# Fitting a helical minibinder to an aromatic patch among lysines

How do you cover a greasy surface that is ringed with charge? On this bacterial polymerase nucleotidyl transferase domain-containing protein, a mostly helical site displays tyrosines, phenylalanines and a leucine among lysines, an arginine and a few acids. A binder has to shield the rings from water while leaving the charged groups solvated or suitably paired.

Target sequence: MNKELIEKLKKLKPVLKEKFGIEEFAVFGSQVRDDFHKNSDIDIVLIKVAKKDYFNRLKAKYFLEKVLNVKVDLGYYDSMREIIKEEISKDIFYV

Starting minibinder, 87 residues: SNESLEEIMRRLEKVEKAMDFLREELKKFKSPKEVRENIENLKRKSYRYMRERLGMSEKETEEILRLLFEELDEMLTYQERKLREAQ

Computed backbone of the complex, before any changes:
């Protein structure tokens, strides 16, 4: 697990909530497993969002990529196919 | 990153304006297929708006254009899948 990333994301939670309405989110994939590297993408799933809007996700993505200086993929949990939800549940960490 | 949080937030204001422009342009179309048929024209209009109306540099414009149209592509792909699943 990338503990440095997790701590940065915890510090960003208030901004993500206030500016983008992101109330609950989790990291999954390589950043949670031990197979991440320096330039690994950050996979984030949005669990609870006060406002679901096409461009709100883009604004949050842009913000996170600039602050974290790495590519970030944001998905909405409730929009995922069930097989994907089952797969990510194996390597997920709620921030 | 090397950018301050204030610089990032100022850029977000420009991103939001570019997003609003594209959102209004998208209202002209009735389906994901129509949007895809016009994707290059939408890119050109968005580029011009960002350069000419927002005064963004070429580098800023290209960066934000990439993000806008990557997200649009994901949305269209999702919508197309849902249409197929409903049949």
């Amino acid at each position: 697990m990338n503990k440095e990333l997790i701590e940065k994301l915890k510090k960003l939670k208030p901004v993500l909530k206030e500016k983008f309405g992101i109330e609950e989110f989790a990291v999954f994939g390589s950043q949670v497993r031990d197979d991440f590297h320096k330039n690994s993408d950050i996979d984030i799933v949005l669990i609870k969002v006060a406002k679901k809007d096409y461009f709100n996700r883009l604004k949050a993505k842009y913000f996170l990529e600039k602050v974290l200086n790495v590519k970030v993929d944001l998905g909405y949990y409730d929009s995922m196919r069930e097989i994907i939800k089952e797969e990510i549940s194996k390597d997920i960490f709620y921030v | 990153s090397n950018e301050s949080l204030e610089e990032i937030m100022r850029r977000l204001e420009k991103v939001e304006k570019a997003m609003d422009f594209l959102r209004e342009e998208l209202k002209k179309f009735k389906s994901p297929k129509e949007v895809r048929e016009n994707i290059e024209n939408l890119k050109r209009k968005s580029y011009r708006y960002m350069r000419e109306r927002l005064g963004m540099s070429e580098k800023e414009t290209e960066e934000i254009l990439r993000l806008l149209f990557e997200e649009l592509d994901e949305m269209l792909t999702y919508q197309e899948r849902k249409l197929r699943e409903a049949q």

Every structure and outcome here comes from computation, not from measurement.

In the starting design, binder helix 1 lays L5, I8, M9, L12, V15, M19 and L22 along a strip running from target F63 to F55. Helix 3, the following loop and helix 4 run alongside it, from target K66 to Y54. Each mutant is built on, and compared with, the best design so far, called the template. Mutations are always in the binder, and target residues are identified as such.

## 1. R11→N + E63→Y

With R11→N + E63→Y, predicted affinity rises sharply. N11 keeps the contact with target Y62 but removes a positive charge near target K66. Y63 trades the glutamate's salt bridge to K66 for packing against target Y62 and K66 and a hydrogen bond to target E65.

Binder E3 and E60 now pair with that lysine, and E60 also hydrogen bonds to target Y62. Reduced repulsion and better packing may both contribute. This mutant becomes the template.

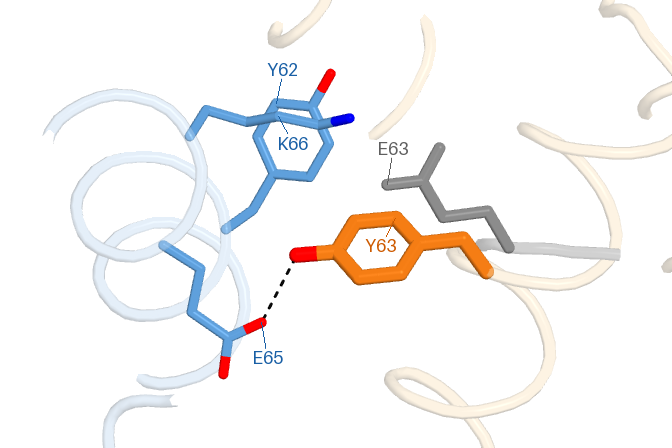
E63→Y, with the old side chain in gray, the new one in orange, and target Y62, E65 and K66 in blue. Here and below, any dashes link polar atoms that lie close in one sampled model; the description keeps to bonds found in a majority of the models.

## 2. V15→A + Y63→D

The pair V15→A + Y63→D comes out far behind in the prediction. A15 still touches target Y62. D63 forms a salt bridge with target K66, but the tyrosine's packing and hydrogen bond disappear, as do the polar contacts of binder E60 and the bridge from binder E70 to target K61. A charge pair seems a poor substitute for the ring, though the smaller alanine may also cost something.

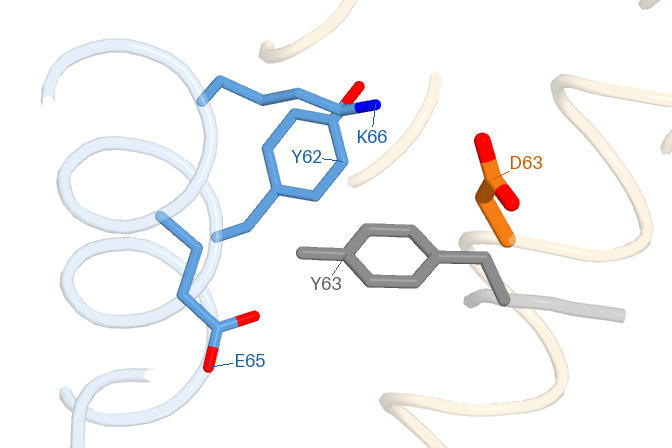
Y63→D beside target Y62, E65 and K66.

## 3. I8→W + R23→F

Combining I8→W + R23→F is predicted to impair binding greatly. I8 rests against target F63, K66 and V67, whereas tryptophan meets target Y62 and K66. F23 reaches target Y54 and F55 at the expense of a salt bridge to target D53. Binder M9 also loses target F63, suggesting that the added rings disturb the seating of helix 1.

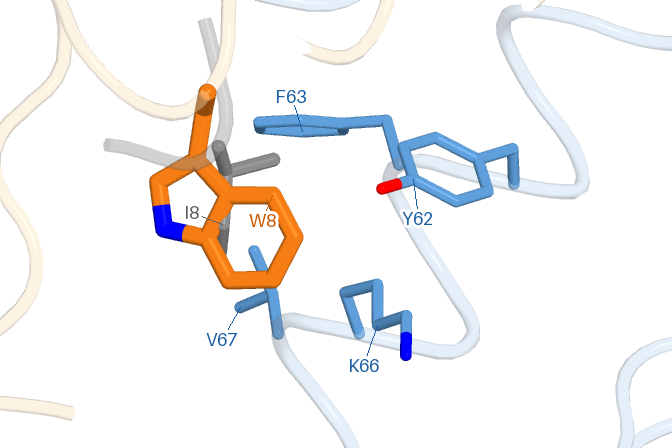
I8→W with target Y62, F63, K66 and V67.

## 4. L12→R + E71→D

The L12→R + E71→D mutant ranks far worse. It yields no reliable bound arrangement, so its contacts are unknown. In the template, L12 nestles among target F20, K59, Y62 and F63, where an arginine would probably bury a positive charge beside a lysine. Shortening E71 could also strain its salt bridge to target R57.

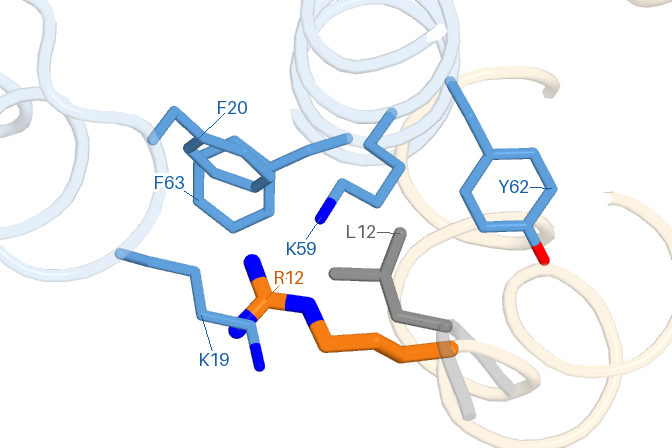
L12→R, with the mutant laid onto the template's pose, among target K19, F20, K59, Y62 and F63.

## 5. E60→W

On its own, E60→W underperforms in silico. The glutamate on helix 3 hydrogen bonds to target Y62 and pairs with target K66. Tryptophan only grazes that tyrosine, and binder N11 loses contact with it. The position appears to benefit more from a well-placed carboxylate than from extra hydrophobic surface.

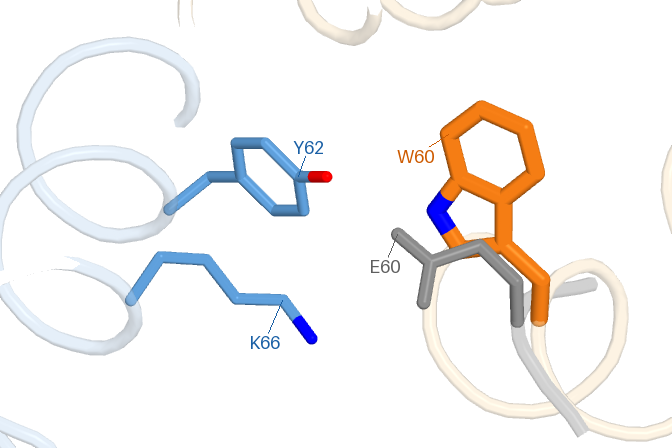
E60→W next to target Y62 and K66.

## 6. E71→N

E71→N is predicted to improve binding. The loop glutamate lies against target F55, R57 and L58 and forms a salt bridge with the arginine, while asparagine merely brushes target Y54.

The gain may come from helix 4, where E74 now packs against target Y54 and Y78 against target Y54 and F55. That apparently outweighs the local losses, including binder L68's contact with target L58. N71 is carried into the template.

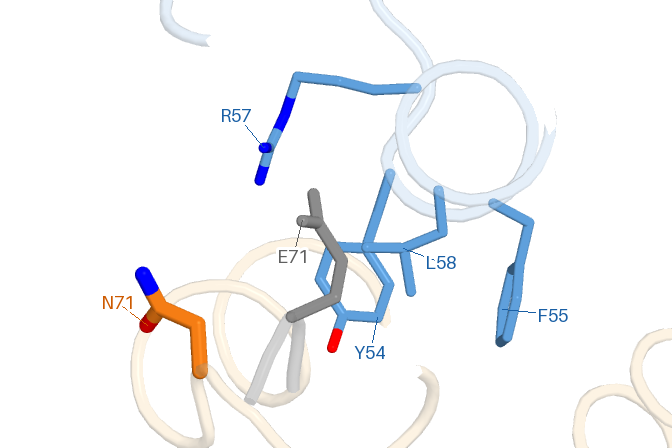
E71→N with target Y54, F55, R57 and L58.

## 7. R23→K + E74→K

Predicted affinity falls steeply with R23→K + E74→K. K23 touches target F55, as the arginine does. K74, however, gives up both the salt bridge to target R57 and the packing on target Y54, and binder L22, L68 and Y78 each lose an aromatic contact. Reversing a charge that faces an arginine is the likelier cause, although the pair does not isolate it.

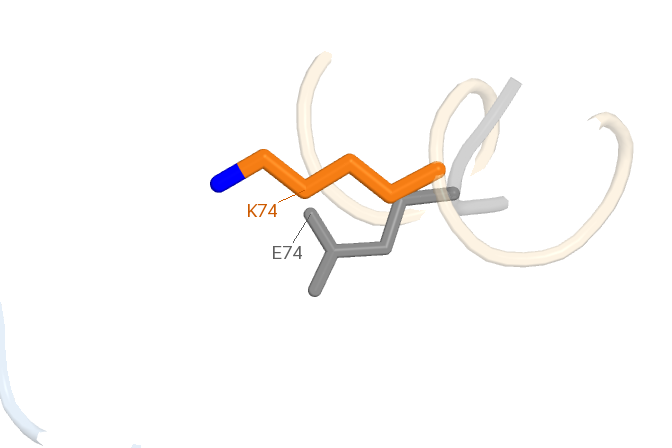
E74→K, with the old binder laid onto the new pose and no target residue near enough to draw.

## 8. E16→T + L67→Y

E16→T + L67→Y ranks far below the template. Threonine still touches target K59 but cannot form the glutamate's salt bridge. Y67 keeps target L58 and Y62 and hydrogen bonds to the latter's backbone, yet loses target K61. On helix 4, E74 and Y78 let go of target Y54. A new bridge from binder R23 to target D53 does not seem to compensate.

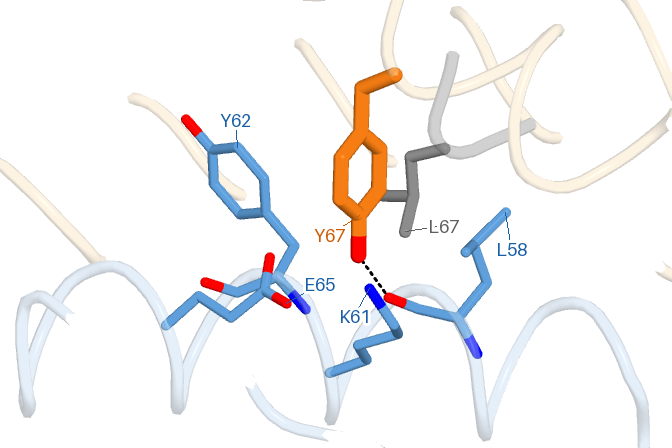
L67→Y among target L58, K61, Y62 and E65.

## 9. M9→Y + I64→V

M9→Y + I64→V comes out ahead in the prediction. Y9 retains the methionine's contacts with target K19 and F63 and extends to target V15. V64, one carbon smaller than isoleucine, still sits against target Y62. The ring's wider coverage is a plausible explanation, but an easier fit at 64 could contribute. Both mutations enter the template.

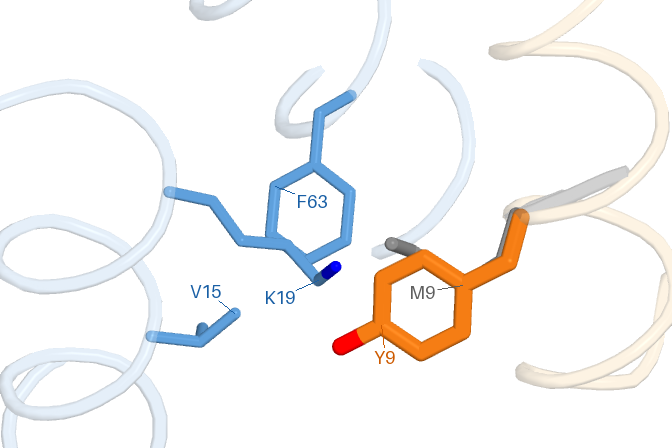
M9→Y beside target V15, K19 and F63.

## 10. V15→R

The single mutation V15→R causes a large fall in predicted affinity. The binder's valine lies against target Y62, while the mutant cannot be placed on the target with confidence. Binder L12, Y63, V64 and L67 also crowd around that ring, so there is probably little room or water for a long, charged side chain.

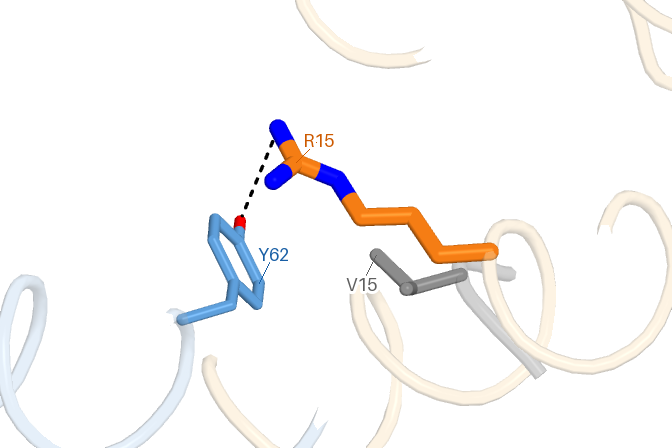
Binder V15→R next to target Y62.

## 11. S1→Y + K82→W

S1→Y + K82→W ranks worse. The backbone hydrogen bond between S1 and target N69 gives way to a glancing contact with target V67. W82 removes a positive charge near target K51 but finds no lasting partner. Neither ring gains much packing at these edges, so the lost hydrogen bond may tip the balance.

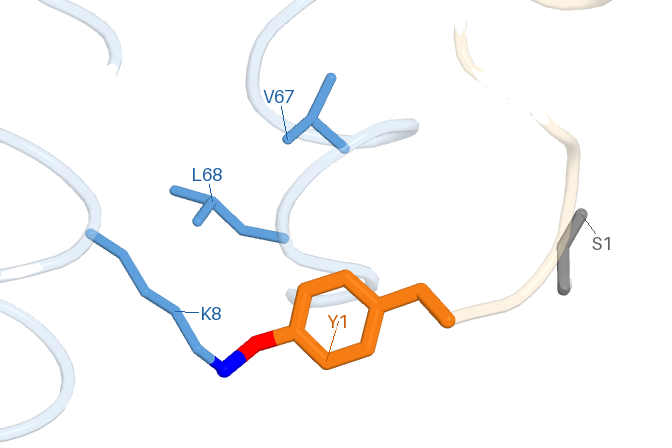
S1→Y, with the old binder laid onto the new pose, near target K8, V67 and L68.

## 12. L12→F + E70→D

In silico, L12→F + E70→D underperforms by a wide margin. F12 meets the same target residues as leucine, F20, K59 and Y62, and D70 loses only faint contacts with target Y54 and K61. These local changes explain little. Farther away, binder E74 and Y78 lose their aromatic packing, perhaps because the larger ring or the shorter acid shifts the binder.

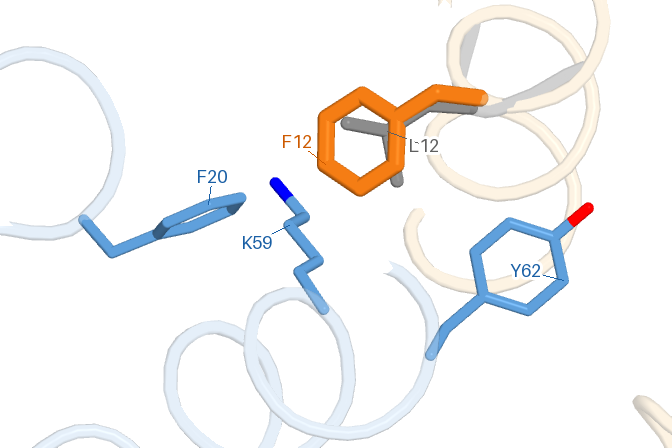
L12→F among target F20, K59 and Y62.

## 13. R23→D + E60→Y

R23→D + E60→Y is predicted to impair binding severely. No dependable model of the complex emerges, leaving only the template as a guide. There, R23 leans on target F55, and E60 engages target Y62 and K66. Tyrosine cannot keep the salt bridge to that lysine, and an aspartate at 23 might repel target D53.

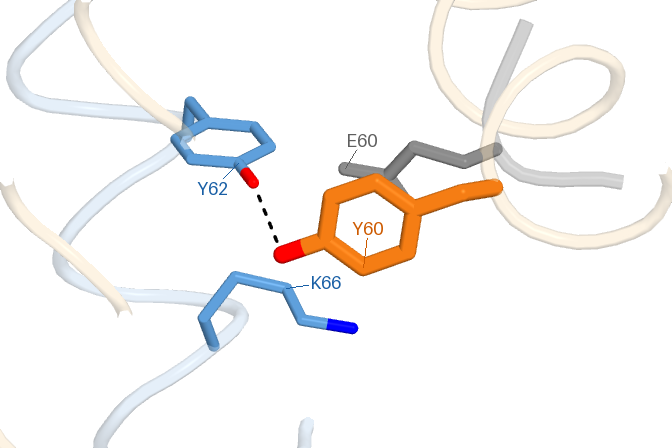
E60→Y with target Y62 and K66.

## 14. L12→W

L12→W alone lands far behind in the prediction. Tryptophan still contacts target F20, K59 and Y62, but binder I8 and Y9 both lose target F63, and Y9 also loses target K19. The bulky indole probably props this end of helix 1 away from the surface. New salt bridges from binder R23 and E70 do not rescue the design.

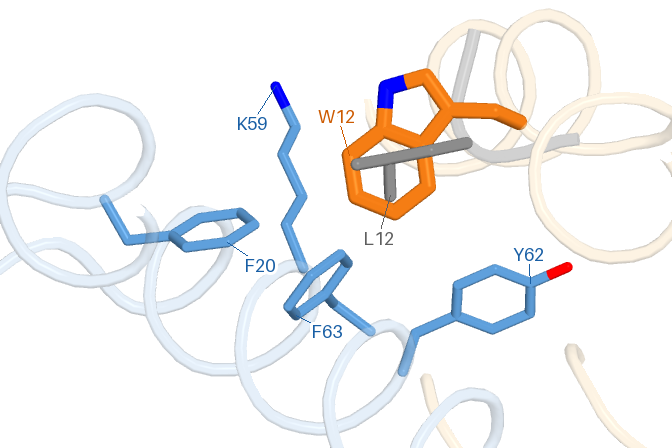
L12→W among target F20, K59, Y62 and F63.

## 15. Y9→M + E74→K

With Y9→M + E74→K, predicted affinity falls. Methionine holds on to target K19 and F63 but does not reach target V15. K74 again loses target Y54 and R57, while binder L26 and L68 slip off target F55. Both mutants carrying K74 rank worse, which supports an acid here, though each has a second mutation.

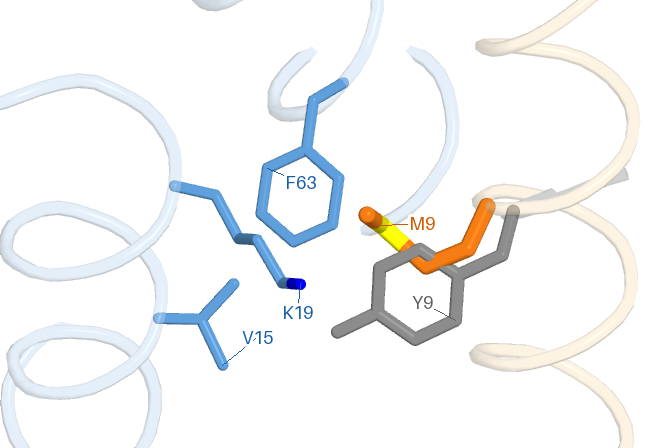
Y9→M beside target V15, K19 and F63.

## 16. Y9→M + Y78→E

The Y9→M + Y78→E mutant ranks below the template. Position 9 again gives up target V15, and E78 makes no stable contact where tyrosine covers target Y54 and F55. A carboxylate is likely a poor partner for those rings, but the cost cannot be divided between the two mutations.

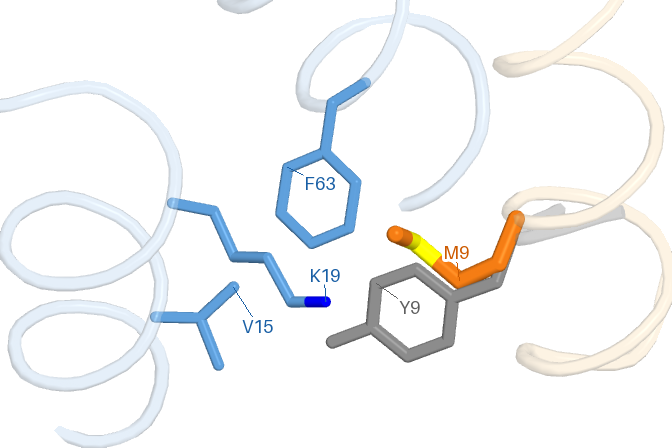
Y9→M in this mutant, with target V15, K19 and F63.

## 17. Y9→E + L67→N

Y9→E + L67→N underperforms heavily in silico. E9 abandons target V15, K19 and F63. N67 only skims target L58, K61 and E65, where leucine packs against target L58, K61 and Y62. Binder E3 also loses its bridge to target K66. Both new side chains favor water, which probably leaves the nonpolar patch poorly covered.

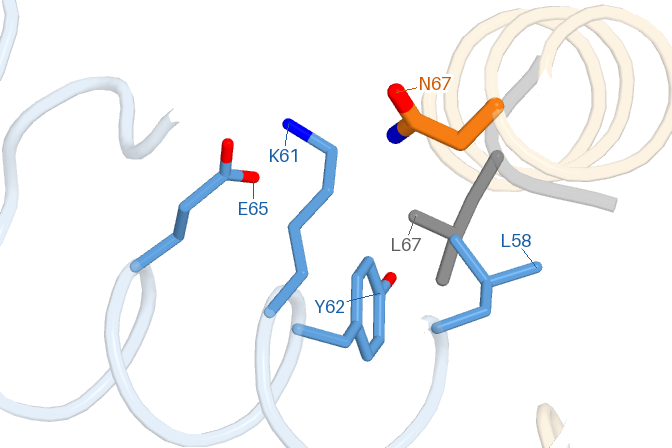
L67→N near target L58, K61, Y62 and E65.

## What this target wants from a binder

The best design is mutant 9, which ranks far above the start and carries M9→Y + R11→N + E63→Y + I64→V + E71→N.

Final sequence: SNESLEEIYRNLEKVEKAMDFLREELKKFKSPKEVRENIENLKRKSYRYMRERLGMSEKETEYVLRLLFENLDEMLTYQERKLREAQ

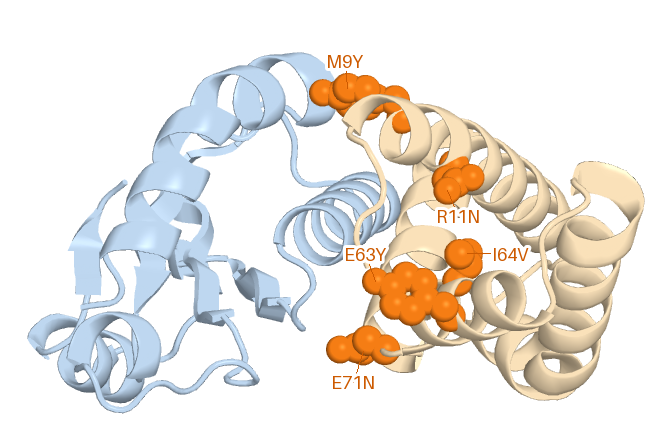
The final complex, with the target in pale blue, the binder in pale orange and the side chains that differ from the start as orange spheres.

The predictions favor a center of modestly sized aliphatic side chains. Binder L12, V15, V64 and L67 surround target Y62, while L5 and I8 cover target F63, and M19, L22, L26 and L68 cover target F55. The clearest limits come from single mutations: avoid tryptophan at 12 and arginine at 15.

Around that center, the favored designs carry tyrosines at binder positions 9, 63 and 78, lying against target F63, Y62 and the Y54 and F55 pair, respectively. Their support comes from paired mutations, and rings are no general remedy, since mutants adding them at 1, 8, 12, 23, 60, 67 or 82 all rank worse.

At the charged rim, the predictions favor binder E3 and E60 facing target K66, E16 facing target K59 and E74 facing target R57, with no positive charge at binder 11 or 74. Even so, neutral asparagine at 71 ranks above a salt-bridging glutamate, apparently by letting helix 4 settle onto the target. A charge pair seems most useful here when it leaves the neighboring hydrophobic packing intact.